# Designing a minibinder for a tetratricopeptide repeat protein

The target is a tetratricopeptide repeat protein from an uncultured Acetatifactor species.

Target sequence: MAGRLEEACAEAKEALRLDAEDINVLTMAGDLFSQTGECEKALSCWDRAYANDSTQISCLFSKAELYASMGRTEEAIGQYEEILAWLEGQGYNMELEGAHPRRRIQELRGEGCVPHSVQEIFPPIQAI

Starting binder sequence: SSENKELVEELIKIADELIEFAEYLKENLEDPADRRIAARVRFDIILLRGRMKRKLDDEEEEITEEEVEEFMEEVESFMEELEELAEEIEQ

Backbone model:
Amino acid sequence: MAGRLEEACAEAKEALRLDAEDINVLTMAGDLFSQTGECEKALSCWDRAYANDSTQISCLFSKAELYASMGRTEEAIGQYEEILAWLEGQGYNMELEGAHPRRRIQELRGEGCVPHSVQEIFPPIQAI
Amino acid sequence: SSENKELVEELIKIADELIEFAEYLKENLEDPADRRIAARVRFDIILLRGRMKRKLDDEEEEITEEEVEEFMEEVESFMEELEELAEEIEQ
């Protein structure tokens, strides 16, 4: 287990050497660095991916959750606020696609349990 | 184009199942980093489902075979990612 993750990280580092700005390489490396606990390297990879292609909004999601896991609550909230602004600017349905970021902000601010949580982001497929 | 609409409807059903599966993984994987990956994949599938639904509901434009193939590839990629995460539960 540890050996497979170390091998994957070595492959990610080699891929970064060969193509340091490839979005797929950066997002893969970010995930792997997060899994090894190399948090600043993970954040850096996701930052670079998003800087190269601002449609890579999942990179901000990954950053927000890593910040939250590190106890960096205000930074996590800031990333989710940026996600919400991006969704609105792209014309996503803020009641559906925006529900999760809003719920996470509420949780991170310590507002506790939302009674009928925003897990109802979609109706069940048979709801219509 | 009627066939393409049916394929997108099927992909949306699959996406809904994958969203539920990703939520299960987010709640049940032991490794916190893997739980974060499951949560991110869930979010990505939610956005994909939204794009597919809007394309399906668009009465003015037909869904092309290329668009269906792109949607299929995205769904398959997310499915593979979730299956890899799920292997940790079985181990």

All structures and binding effects here are computational predictions; none is measured.

## Helix 2 and the target's hydrophobic surface

The first variant is Asp16→Ala/Leu47→Phe. The binder's Asp16, in helix 1, has no steady contact, while Leu47, in helix 2, rests against target Leu87, Tyr92 and Glu97. In the prediction, the pair appears severely detrimental to binding. No reliable complex emerges, perhaps because a rigid ring fits the leucine's space poorly.

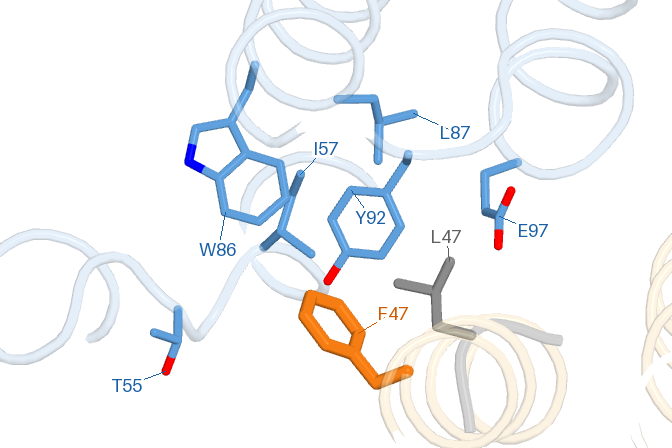
Leu47→Phe near target Leu87, Tyr92 and Glu97, with the old side chain gray, the new one orange and target residues blue. Only one of the repeated predictions is pictured each time, with dashes for its possible hydrogen bonds; the description keeps to bonds found in a majority of the models.

Next is Lys26→Glu/Phe43→Tyr. Lys26, in helix 1, lies near the target's similarly charged Arg103; Phe43, in helix 2, meets target Phe61, Leu87 and Pro101. This variant is predicted to bind far less tightly than the parent sequence, with no clear placement. The charge reversal should remove a repulsion, so suspicion falls on burying a hydroxyl among nonpolar groups.

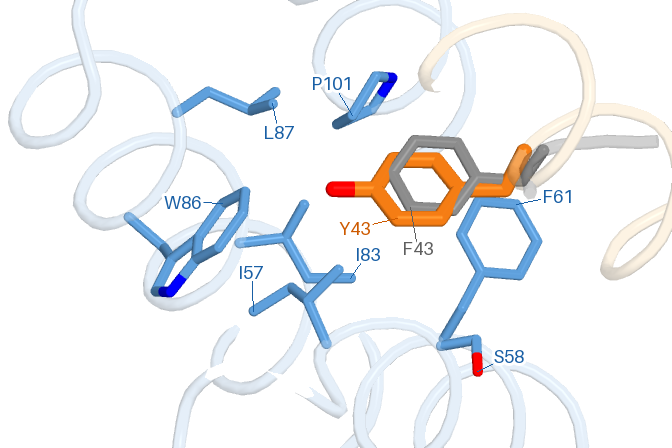
Phe43→Tyr with target Phe61, Leu87 and Pro101.

Ala39→Asn/Phe43→Leu changes two residues that lean on target Phe61. Think of it as a major downgrade to predicted binding. The binder finds no convincing position; a polar amide and the missing ring could each weaken this hydrophobic contact.

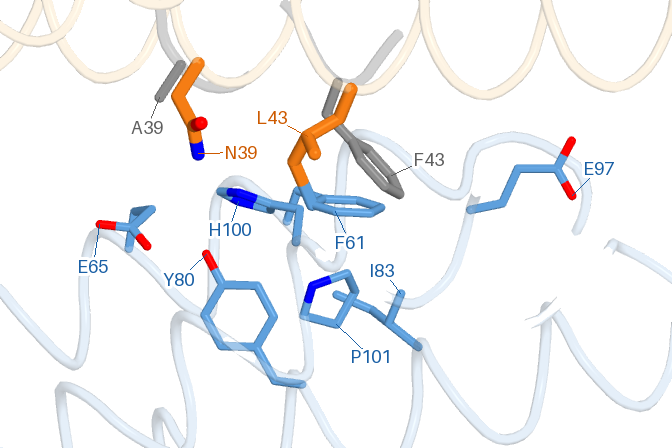
Ala39→Asn/Phe43→Leu around target Phe61, Ile83 and Pro101.

Ala33→Ser/Leu47→Arg replaces an alanine touching target Gln35 and the leucine beside target Leu87 and Tyr92. Predicted affinity declines steeply from the parent sequence. The complex is uncertain, plausibly because arginine brings charge into nonpolar packing.

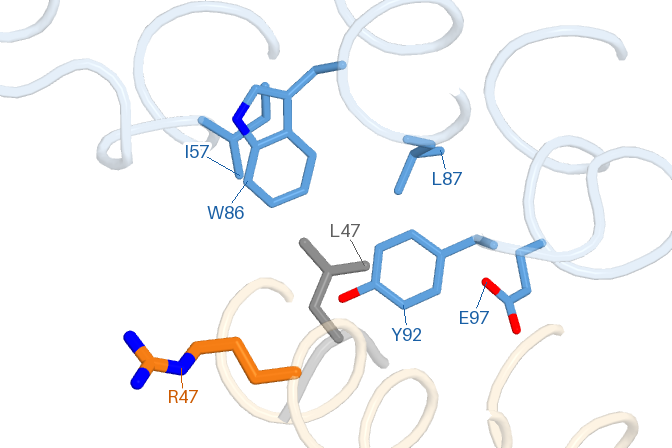
Leu47→Arg with target Leu87, Tyr92 and Glu97.

Lys13→Leu/Arg49→Ser alters residues in helices 1 and 2 that lack steady target contacts. With this pair, the binder is expected to bind much as before. Neither replacement engages the target, which probably explains the tolerance. The parent sequence stays.

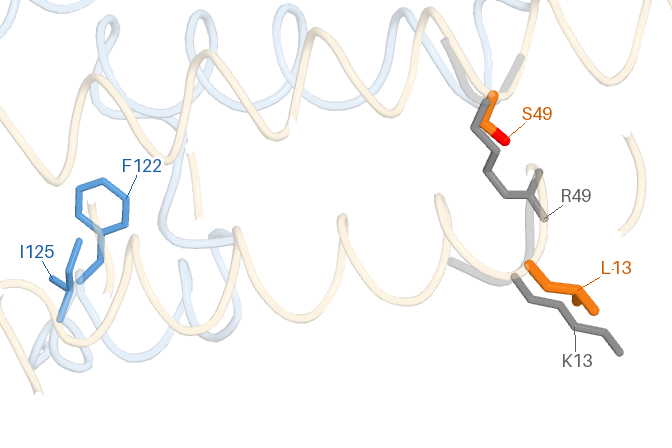
Lys13→Leu/Arg49→Ser with target Phe122 and Ile125.

Phe43→Lys/Leu47→Asn replaces both side chains that meet target Leu87. The combination appears highly detrimental to modelled binding. No dependable arrangement results, likely because charged and polar groups are costly to bury here.

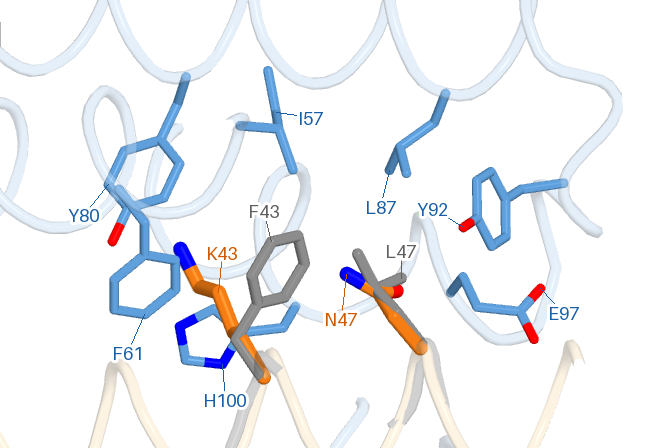
Phe43→Lys/Leu47→Asn, overlaid on the earlier pose, with target Phe61, Leu87 and Tyr92.

Ala33→His/Phe43→Asn changes the alanine against target Gln35 and the ring against target Phe61. The variant is expected to bind much less tightly than the parent sequence. Its placement is unresolved; asparagine probably cannot replace the ring's broad nonpolar surface, though histidine may contribute.

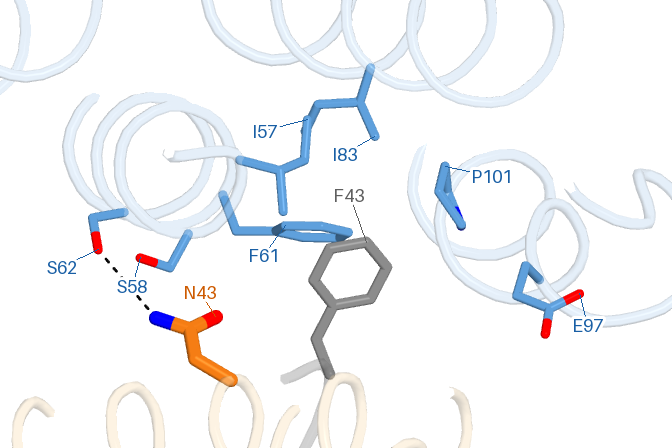
Phe43→Asn with target Phe61, Ile83 and Pro101.

Leu47→Trp/Gln91→Phe enlarges the residue beside target Tyr92 and replaces a loop glutamine that only grazes target Met1. Count this as a large downgrade to computed binding. No credible complex forms, and crowding by the bulky indole is one likely cause.

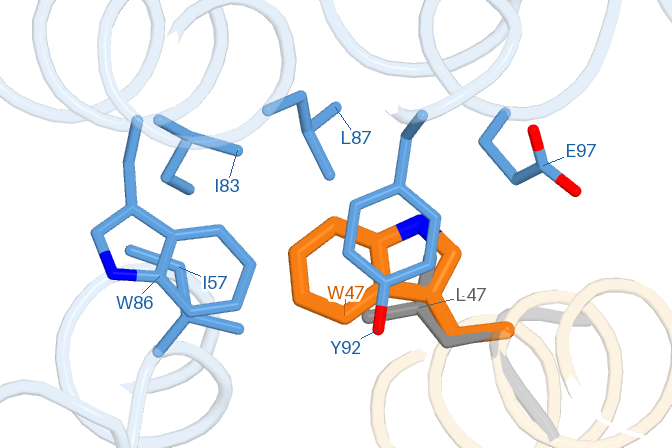
Leu47→Trp, overlaid on the earlier pose, with target Trp86, Leu87 and Tyr92.

Ala33→Gln/Ile37→His acts early in helix 2, where both residues touch target Gln35 and Ile37 also meets target Asp31. Predicted affinity falls far below that of the parent sequence. The binder has no settled position, suggesting that even these polar target residues may prefer compact aliphatic neighbours.

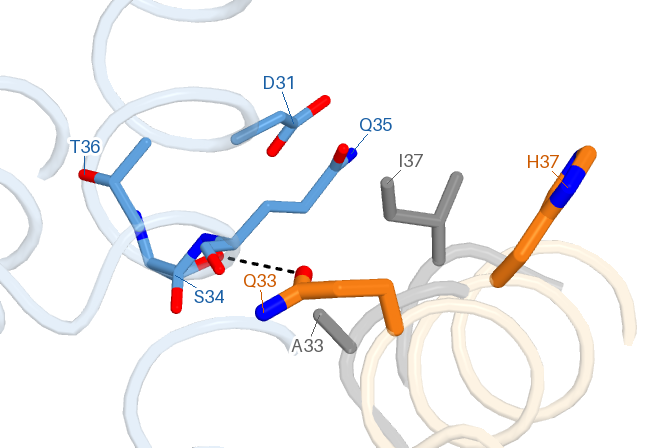
Ala33→Gln/Ile37→His with target Asp31, Ser34 and Gln35.

## The flanks of the binding helix

Asp16→Asn/Lys53→Tyr removes one charge each from helices 1 and 2, at positions without steady target contacts. With these substitutions, the binder is predicted to bind more avidly. The pose shifts, but neither new residue holds a contact, so direct interactions do not explain the gain. This variant becomes the parent sequence.

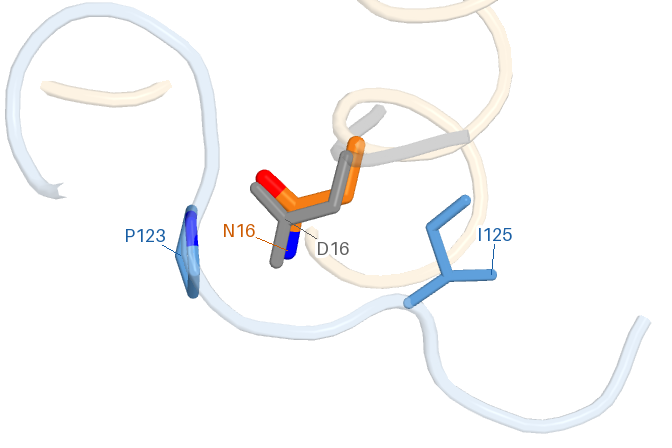
Asp16→Asn with target Pro123 and Ile125.

Ile46→Val/Leu47→Tyr changes two neighbours that touch target Glu97, with Leu47 also reaching target Leu87 and Tyr92. The pair appears strongly detrimental to predicted binding, leaving no trustworthy complex. Like phenylalanine and tryptophan, tyrosine may be the wrong shape for position 47.

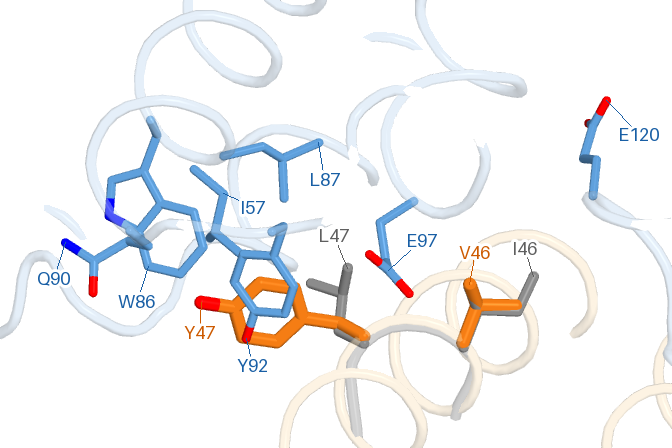
Ile46→Val/Leu47→Tyr, overlaid on the earlier pose, with target Leu87, Tyr92 and Glu97.

Glu17→Arg/Ile46→Leu reverses a noncontacting charge in helix 1 and reshapes the side chain on target Glu97. This variant is expected to bind about as tightly as the parent sequence, which is retained. Arg17 makes no steady contact, Leu46 just brushes target Glu97 and Glu120, and the binder's Phe43 loses target Pro101. Position 46 seems to allow some aliphatic variation.

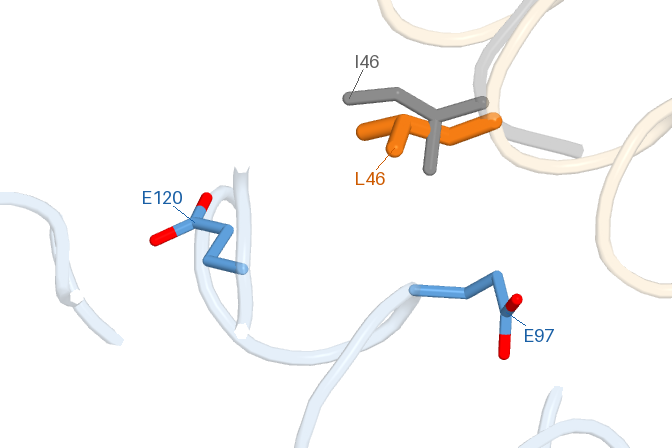
Ile46→Leu with target Glu97 and Glu120.

Ala39→Val/Arg49→Lys replaces the alanine on target Phe61 and a noncontacting arginine. Think of it as a sharp downgrade to modelled binding. No clear complex is found. Since position 49 tolerated serine, valine is the likelier cause: its branching next to the backbone may suit this helical site poorly.

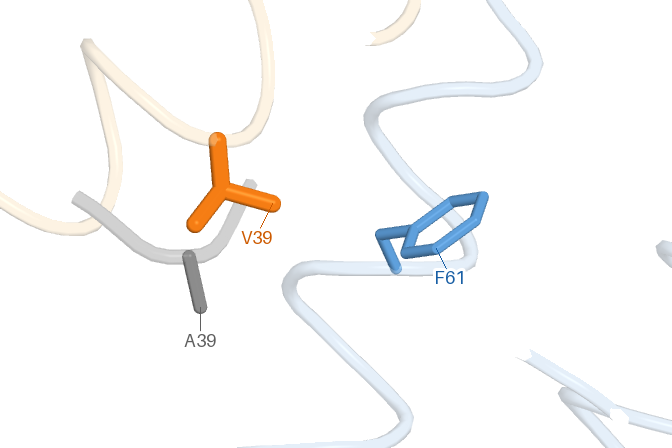
Ala39→Val with target Phe61.

Tyr53→Arg/Met72→Glu puts charges in helices 2 and 3, replacing residues with no steady target contact. Predicted affinity shows no real departure from the parent sequence, which stays. Arg53 lightly touches target Leu96 and Glu72 has no steady partner, so an aromatic ring at 53 seems dispensable.

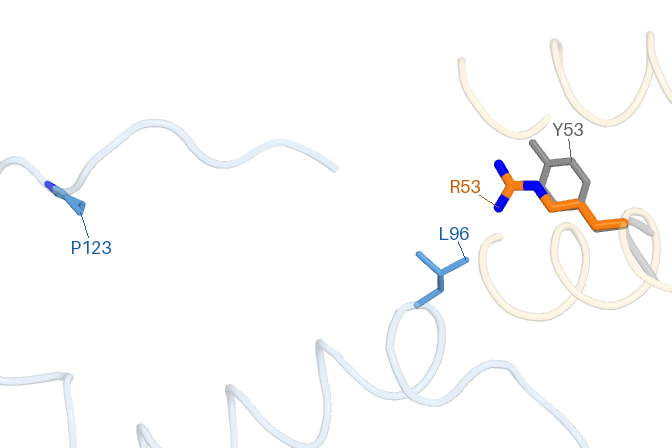
Tyr53→Arg with target Leu96 and Pro123.

## Around target Asp31, Gln35 and Phe61

In Ile37→Asn/Arg40→Asn, the original isoleucine touches target Asp31 and Gln35, while the arginine forms a salt bridge with target Asp31 and lies along Ser58 and Phe61. With this pair, the binder is expected to bind far less avidly, and its position is uncertain. Short, neutral amides probably supply neither the charge pairing nor the packing.

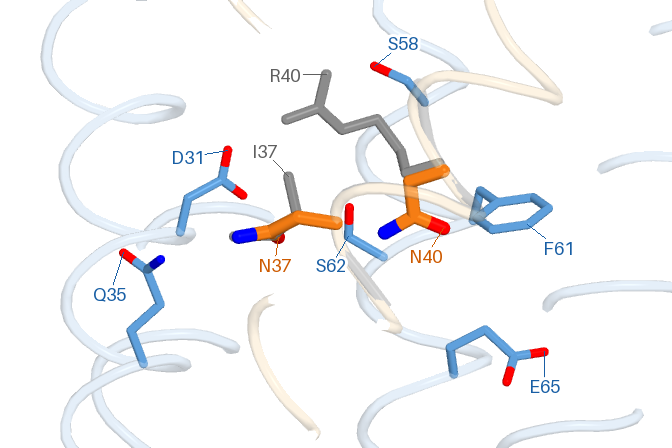
Ile37→Asn/Arg40→Asn, overlaid on the earlier pose, with target Asp31, Gln35 and Phe61.

Phe43→Met/Leu47→Ala replaces the ring, which now also touches target Ile83, and the leucine beside target Leu87 and Tyr92. The change appears very detrimental to computed binding, with no reliable placement. Both replacements are nonpolar, suggesting that size and shape matter as well as hydrophobicity.

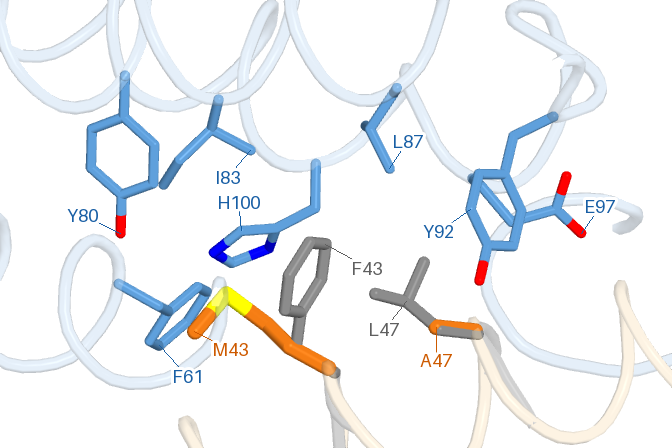
Phe43→Met/Leu47→Ala, overlaid on the earlier pose, with target Phe61, Ile83, Leu87 and Tyr92.

Asn16→Ile/Ala39→Leu changes a noncontacting residue and the alanine on target Phe61. The variant is predicted to bind about as tightly as the parent sequence, which is kept. Ile16 meets target Phe122, and Leu39 reaches target Phe61, Glu65 and His100. The binder's Arg42 gains a salt bridge to target Glu120, Arg49 hydrogen-bonds to the backbone of target Glu120 and Ile121, and Lys26 no longer lies near target Arg103. Added contacts thus need not improve predicted binding. Leucine's fit also suggests that bulk was not valine's problem at 39.

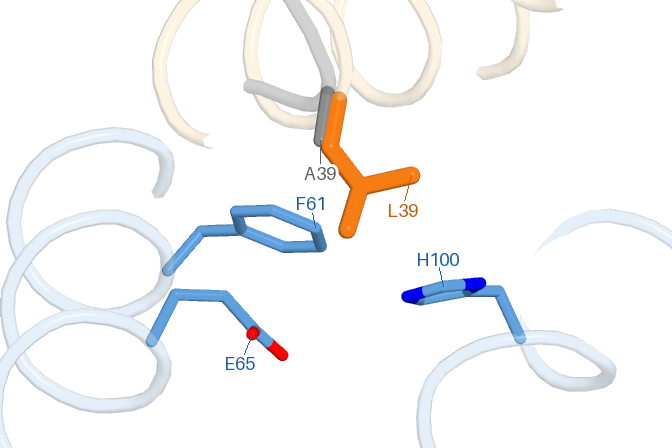
Ala39→Leu with target Phe61, Glu65 and His100.

Ile19→Val/Arg36→Glu trims a noncontacting helix 1 residue and replaces an arginine that hydrogen-bonds to target Ser34 and lies against Glu65 and Leu66. Regard it as a heavy downgrade to predicted binding. No convincing complex remains; glutamate cannot donate that hydrogen bond and probably repels target Glu65.

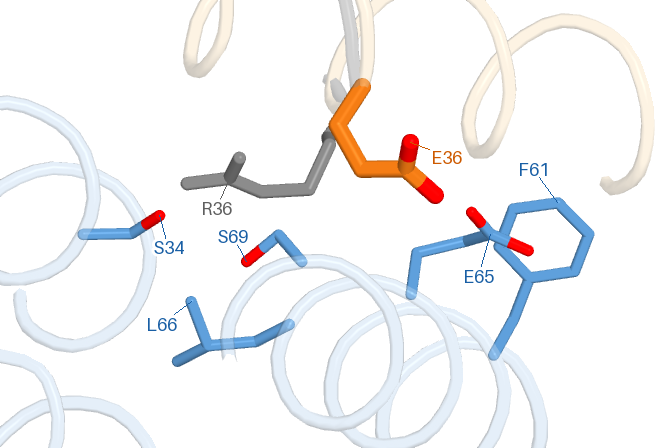
Ile19→Val/Arg36→Glu, overlaid on the earlier pose, with target Ser34, Glu65 and Leu66 around position 36.

Asp34→Leu/Ile46→Val replaces an aspartate hydrogen-bonded to target Gln35 and shortens the side chain on target Glu97. Predicted affinity improves over the parent sequence, and both substitutions are kept. Leu34 now rests against target Gln35, Val46 still meets target Glu97, and the binder's Phe43 loses target Leu87. Removing an acid from the neighbourhood of target Asp31 may help, but neither substitution is isolated. Valine's acceptance here further implicates tyrosine in the Ile46→Val/Leu47→Tyr result.

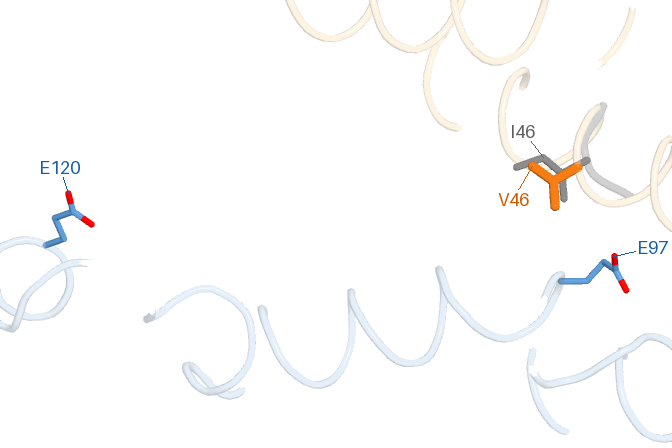
Ile46→Val with target Glu97 and Glu120.

## The whole interface

The best design overall carries Asp16→Asn/Asp34→Leu/Ile46→Val/Lys53→Tyr. It is predicted to bind better than the starting design, through a confidently modelled interface.

Final binder sequence: SSENKELVEELIKIANELIEFAEYLKENLEDPALRRIAARVRFDIVLLRGRMYRKLDDEEEEITEEEVEEFMEEVESFMEELEELAEEIEQ

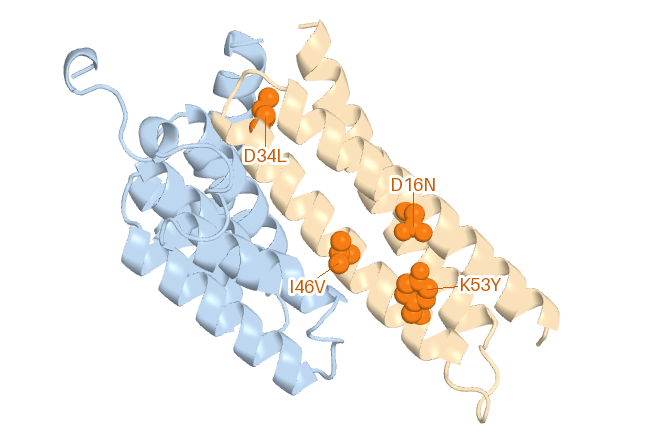
The final complex, with the target pale blue, the binder pale orange and side chains that differ from the start as orange spheres.

The predictions favor a binder whose helix 2 combines nonpolar packing with two arginines, although paired substitutions leave individual roles inferred. Keep Phe43 against target Phe61, Ile83 and Pro101, and Leu47 against target Leu87, Tyr92 and Glu97; every variant changing either fares far worse. Keep Arg40 for the salt bridge to target Asp31, and Arg36 for hydrogen bonds to target Ser34 and Ser69. The binder's Arg51, never varied, hydrogen-bonds to target Tyr92.

Around these, the predictions favor aliphatic side chains: Ala33, Leu34 and Ile37 at target Gln35, alanine or leucine at 39, and valine, isoleucine or leucine at 46. Binder positions 13, 16, 17, 53 and 72 allow more freedom. They disfavor polar groups at 37, 39, 43 and 47, aromatic rings at 47, valine at 39 and a negative charge at 36.